# Side-chain requirements of a minibinder for toxin RelE

The target is toxin RelE from Bifidobacterium pseudolongum.

Target sequence: MPQLTICIKYVTFSGVKALHFDAYTKKDGTTPFRDFLTTLPAKDRAKLLATITKIEEHGLAEATRQQWVKHLEGEIWEIRSQFANNIQRACYFHAERDHYIITHGFTKKTQKTPRSEIRKAQTFYKLYKQEG

Starting binder: SRMTPEELARYVLREYVRLFRRGDEDARTQSAGLLIEALKTEARREAFYRVFREMLREAGPEEAYALLAGKDVFEQIARLIVPR

The two are predicted to dock like this:
Amino acid sequence: MPQLTICIKYVTFSGVKALHFDAYTKKDGTTPFRDFLTTLPAKDRAKLLATITKIEEHGLAEATRQQWVKHLEGEIWEIRSQFANNIQRACYFHAERDHYIITHGFTKKTQKTPRSEIRKAQTFYKLYKQEG
Amino acid sequence: SRMTPEELARYVLREYVRLFRRGDEDARTQSAGLLIEALKTEARREAFYRVFREMLREAGPEEAYALLAGKDVFEQIARLIVPR
């Protein structure tokens, strides 16, 4: 029974995802979140992507309880990741249905998310909504 | 410095199955690091999915389960690291 329960859980979870993330791409073709990923040390990058896959597996209710995500302001949320003493954040918003858009990432240097990062995410949100 | 895309794909997929069985957070992080390398170029992605299908055809139940559970993870990581 334990092996079958594990199999059913993984198959069901993999076949019916509650949500998925994409990265916002500007009109000029650049993708701020991918650019950010290239700046990270390899282990920090791996941990951040592992966290995102974990959020997709478990859903946002569990992700909120586990503090893998946090609401910031208005439509803007953040994904929360840490490797050793390095703290990464990625801002995102809900697009439609089960689709979520990551606006950008940053390495956190202060205790609170800087207002400038929230405003940056809000700007990308408005652009995304205008572009359709 | 000497692995072909197919050799890298096979190594990473075997490690993914092993790390999946461990199931801890460090294993998840190690898996993500390996997948980033295996999926970062078009040639590597092509080899990766070719090897994935080959391994899935020959897999016993436990390995098949791990590979199938991993498919969404592979696609999620590729979606976030590959230019559009």

All structures and binding changes described here are computed predictions, not measurements.

## The polar patch from RelE T53 to E57

The first mutant carries the binder edits E25L, A32K, Q76S and V82A. In the starting parent, E25 forms a salt bridge with target K54, A32 rests on target A46 and A50, Q76 hydrogen-bonds to target E56, and the V82 backbone bonds to target R34. Predicted binding is greatly reduced, and no reliable complex emerges. Lost polar pairings or a crowded lysine could be responsible.

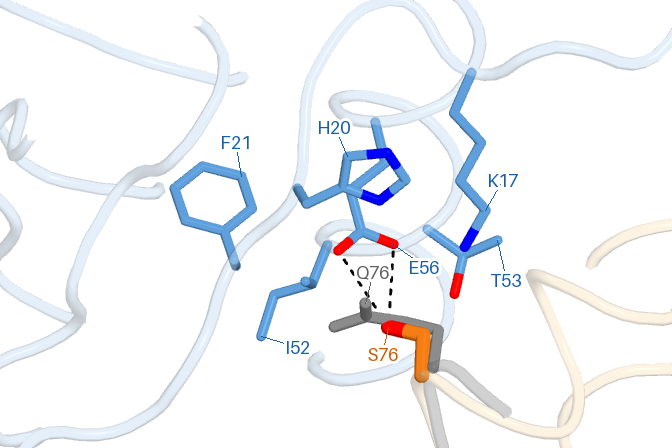
Q76S near RelE T53 and E56, with the old side chain gray, the new one orange and target residues blue. Only one of the repeated predictions is pictured each time, with dashes for its possible hydrogen bonds; the text goes by what most predictions agree on, which may be fewer bonds.

R28A and A32L alter neighboring turns of binder helix 2. Both original residues touch target A50, and R28 also lies along target K54, hydrogen-bonds to T53 and pairs with E57. The combination is computed to be highly unfavorable, leaving the binder's placement uncertain. Alanine cannot reproduce arginine's polar contacts, and leucine may be too bulky.

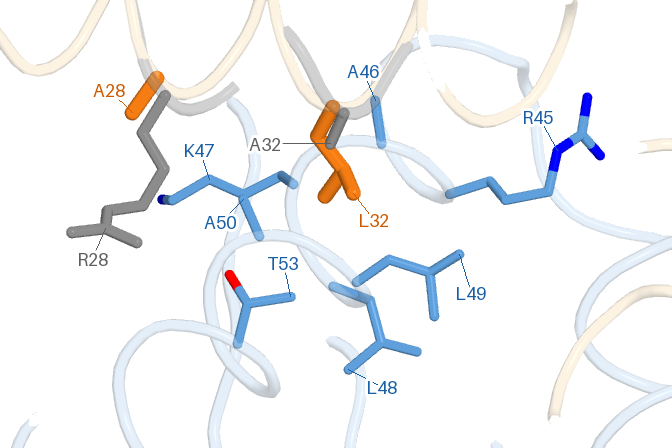
R28A and A32L overlaid on the parent's pose, near RelE A46, A50 and T53.

R28L, Y65H, Q76R and V82P together replace that arginine, a tyrosine lying on target I6 and Y10, and the partners of target E56 and R34. The set is predicted to weaken binding sharply. No dependable structure results, but leucine cannot form a salt bridge and proline restricts the backbone, so either might contribute.

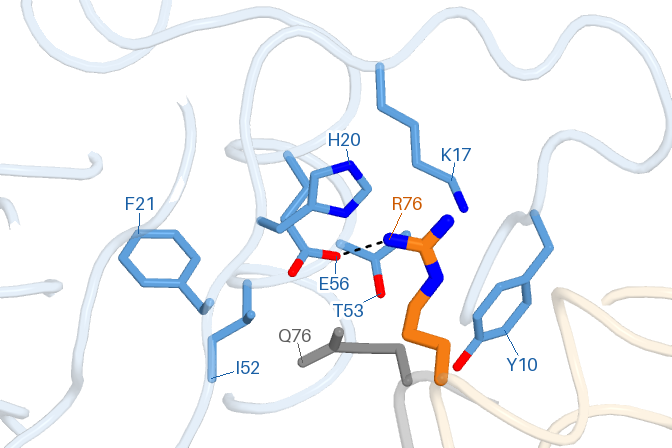
Q76R beside RelE T53 and E56.

A9G changes a helix 1 residue with no stable target contact, while E25D shortens the acid paired with target K54. Predicted binding is improved, and this mutant becomes the parent. D25 keeps the salt bridge without packing against the lysine. Elsewhere, binder Y65 gains target K9, and binder A69 moves from target Y10 to F13. These contacts neither clearly explain the gain nor assign it to one edit.

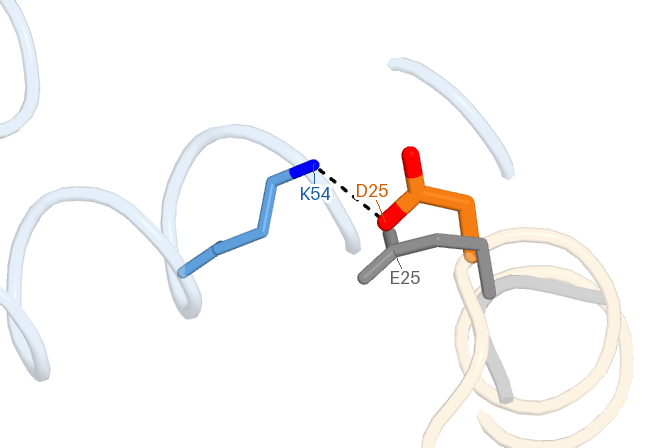
E25D opposite RelE K54.

In this parent, R28 lies against target A50 and K54, and L68 against target Y10. Making both aromatic, through R28Y and L68F, greatly reduces predicted binding. The binder has no well-defined position, perhaps because rigid rings fit poorly where more flexible side chains sat.

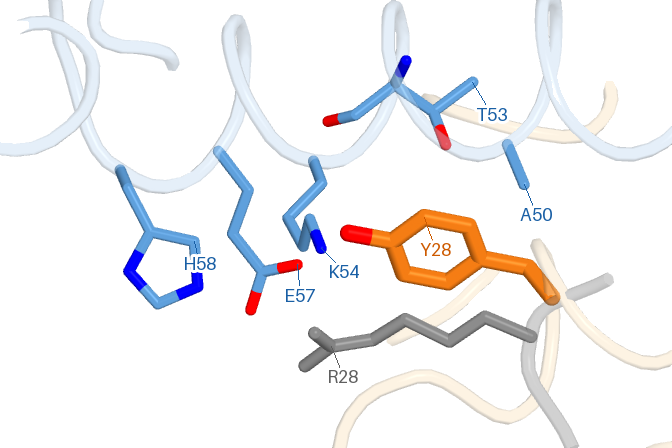
R28Y superimposed on the parent's pose, near RelE A50, K54 and E57.

## Binder helix 4 and its neighbors around RelE T53

A66I and I77L both fall in helix 4, where A66 has no persistent partner and I77 only grazes target L49 and T53. The pair is computed to be unfavorable. L77 sits more fully on both residues, but binder Y65, Q76 and L80 lose contact with target K9, T53 and F33, respectively. Closer local packing may come at the expense of the rest of the helix.

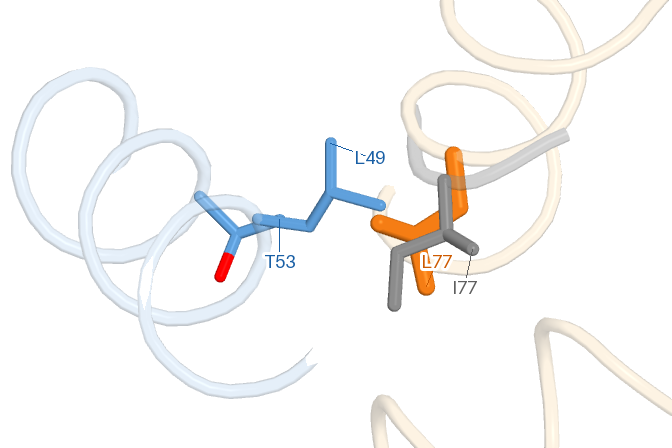
I77L beside RelE L49 and T53.

The next mutant combines L56M, Y65R, D72S and Q76R. L56 has no regular target contact, Y65 touches target K9 and Y10, D72 touches target K17, and Q76 hydrogen-bonds to target E56 and the F21 backbone. Predicted binding is greatly improved, and all four edits pass into the parent. The binder shifts, and R76 forms a salt bridge with target E56 while lying against T53. The other new residues make no lasting contacts, but binder I77, R79 and L80 gain target L49, H20 and F21, respectively. The added charge pair is a plausible cause, although Q76R is not isolated and did not rescue the earlier mutant containing R28L.

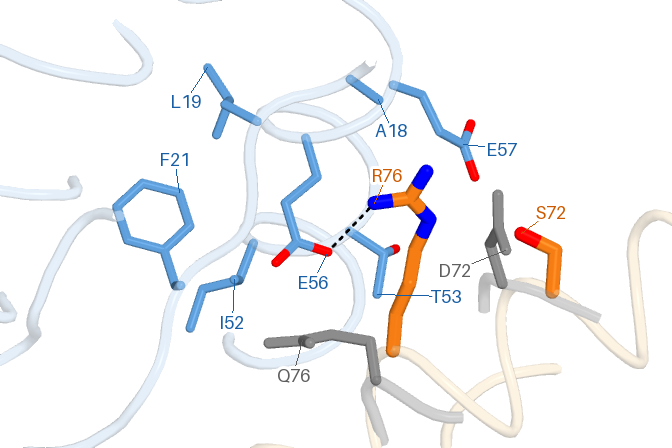
Q76R and D72S near RelE F21, T53 and E56.

D25N neutralizes the partner of target K54, and V73T puts a hydroxyl on a side chain touching target T53. Together they are predicted to weaken binding substantially. In a shifted complex, N25 hydrogen-bonds to target K54, T73 scarcely reaches target T53, and binder R28 loses its bond to that threonine. Similar shape apparently does not compensate for lost charge or nonpolar surface.

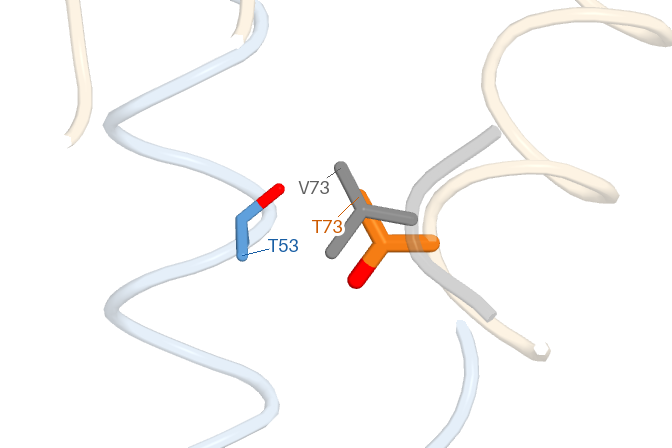
V73T beside RelE T53, with the parent overlaid on the new pose.

A32R and V73E introduce charges where alanine meets target A46 and A50 and valine meets target T53. The computed effect is strongly unfavorable, with no credible docking. These small nonpolar contacts probably leave little room for charged groups and their surrounding water.

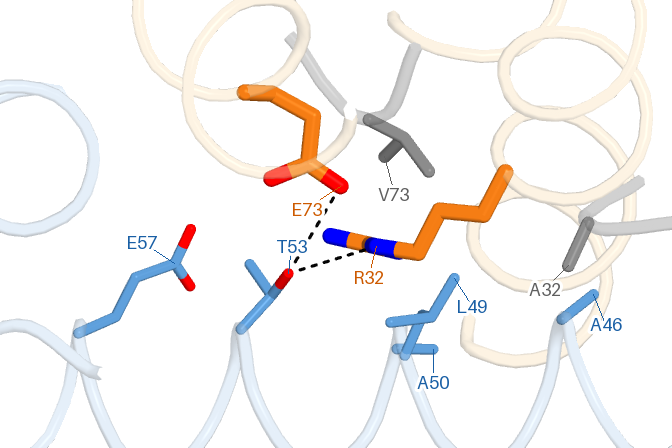
A32R and V73E near RelE A46, A50 and T53.

R28Q, R76H, I77Q and I81V replace the arginines paired with target E57 and E56 and two isoleucines touching target L49. Predicted binding is markedly reduced. Q28 retains only target K54, H76 offers target E56 a hydrogen bond instead of a salt bridge, Q77 still meets target L49, and V81 makes only marginal contact. Losing both charge pairs likely accounts for part of the decline.

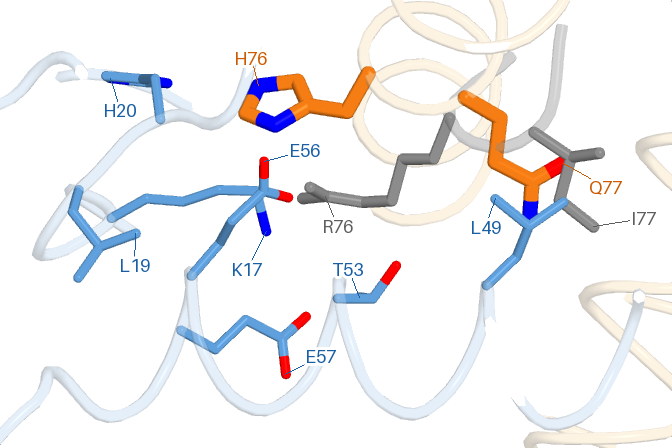
R76H and I77Q among RelE K17, H20, L49 and E56.

D25E restores the original glutamate opposite target K54, while R28L removes the group bonded to target T53 and E57. This mutant is predicted to weaken binding severely and yields no trustworthy arrangement. Since the starting design docks with glutamate, R28L is the likelier cause.

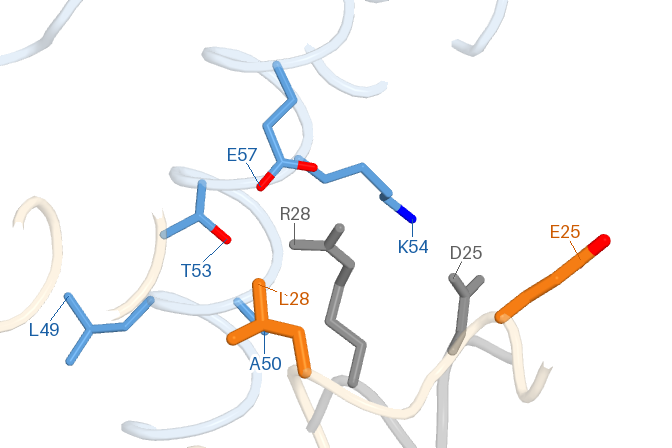
R28L and D25E laid over the parent's pose, near RelE T53, K54 and E57.

## The RelE strand at D22 and the adjoining helix

V73N changes the valine on target T53, and R79Q replaces an arginine that touches target H20 and bridges D22 and E56. Predicted binding is greatly reduced. The binder moves, with N73 hydrogen-bonding to target T53 and Q79 bonding through its backbone to target R34. These neutral bonds seem a poor exchange for a positive charge between two acids.

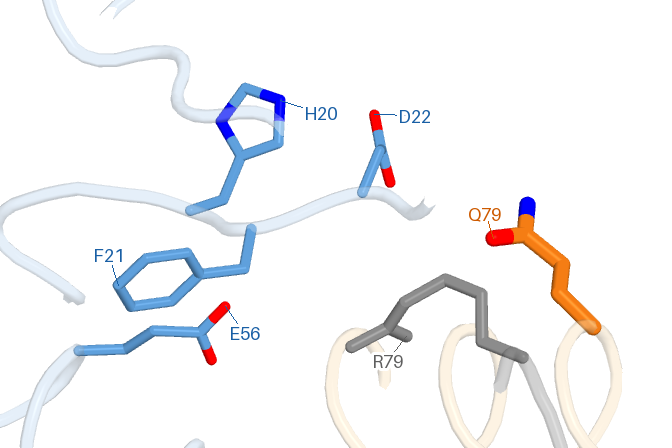
R79Q near RelE H20, D22 and E56.

R28I replaces the partner of target E57, and L80W enlarges a leucine nestled among target F21, D22, L49 and I52. The pair is computed to be very unfavorable. W80 trades target L49 and I52 for F33, L37 and I102, I28 merely brushes target A46, and binder D25 loses its salt bridge. Extra bulk, the missing arginine or both may displace the binder.

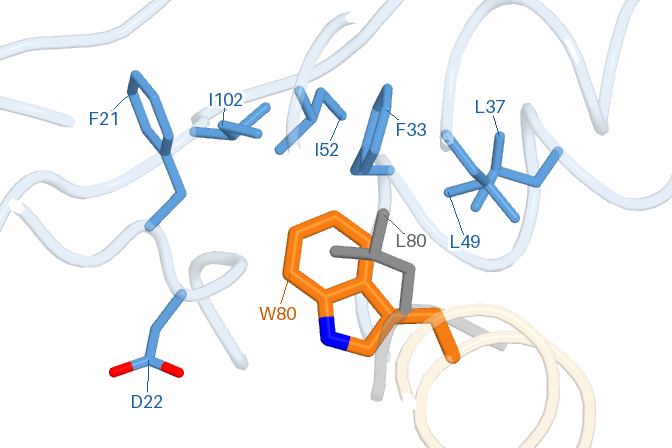
L80W among RelE F21, F33, L37, L49 and I102.

D25H, R76Y, L80F and P83T alter the partners of target K54 and E56, the same leucine, and a loop proline skimming target R34. Predicted binding is sharply reduced, and the complex cannot be modelled reliably. Removing two salt bridges while enlarging the leucine is a reasonable explanation.

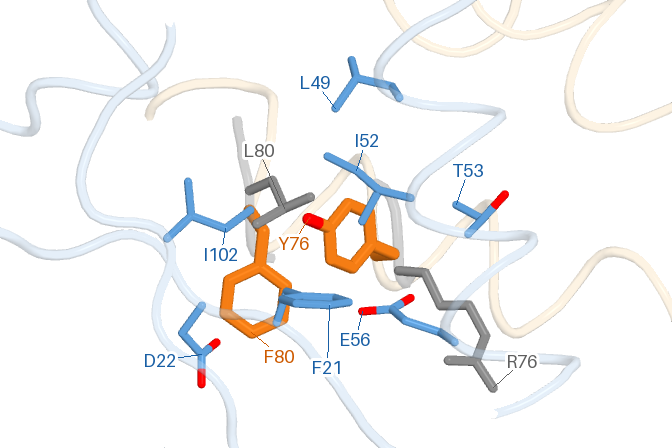
L80F and R76Y placed on the parent's pose, near RelE F21, I52 and E56.

R53E reverses a charge on binder helix 3 that has no consistent target partner, and V73M lengthens the valine touching target T53. Predicted binding is essentially unchanged, so the parent is retained. Binder E53 remains unengaged, M73 reaches target A50 as well as T53, and binder R84 pairs with target D22. Position 73 appears to tolerate a flexible nonpolar residue, though the added contacts bring no clear benefit.

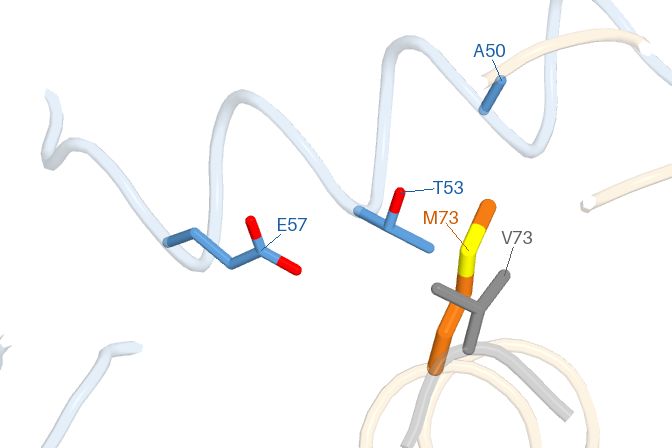
V73M beside RelE A50 and T53.

Another mutant combines A32I, I36V, R79L and R84I. A32 and I36 cover target A46, L49 and A50, R79 bridges target D22 and E56, and R84 has no stable partner. The set is predicted to weaken binding greatly. In the repositioned binder, I32 adds target L49, V36 and I84 make only glancing contacts, and L79 offers just a backbone bond to target R34. The lost salt bridges and looser packing at position 36 may both matter.

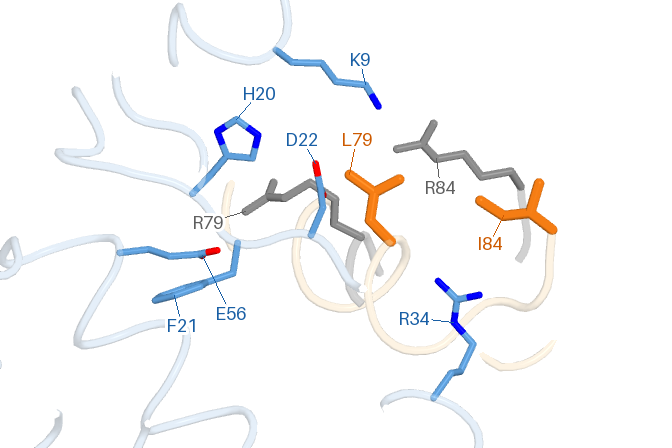
R79L and R84I near RelE D22, R34 and E56.

## The interface as a whole

The best design carries A9G, E25D, L56M, Y65R, D72S and Q76R. Its interface is confidently modelled, and predicted binding is greatly improved over the start.

Final binder: SRMTPEELGRYVLREYVRLFRRGDDDARTQSAGLLIEALKTEARREAFYRVFREMMREAGPEEARALLAGKSVFERIARLIVPR

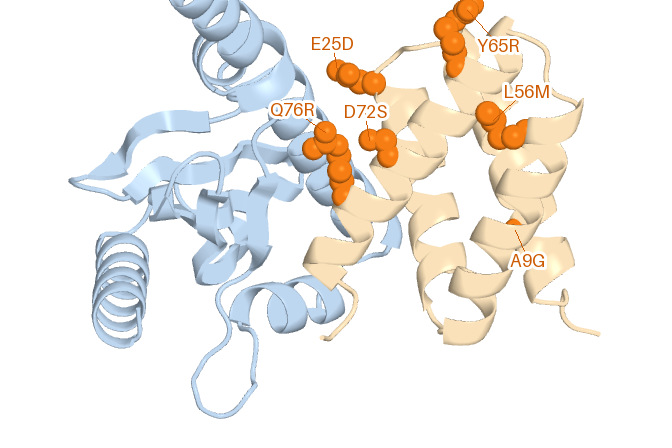
The final complex, with RelE pale blue, the binder pale orange and side chains that differ from the start as orange spheres.

The predictions favor a binder whose helices 2 and 4 place complementary charges around a nonpolar center. They support an acid at position 25 for target K54, and arginines at 28 for target T53 and E57, at 76 for target E56, and at 79 for target D22 and E56. For packing, they favor a small residue at 32 against target A46 and A50, and valine or methionine at 73 against target T53. Isoleucines at 36, 77 and 81 cover target L49, while leucine at 80 also reaches target F21 and I52.

Because every mutant combines edits, these preferences remain inferences. The predictions argue against removing the paired charges, enlarging position 32, making position 73 polar, or placing an aromatic ring at position 80.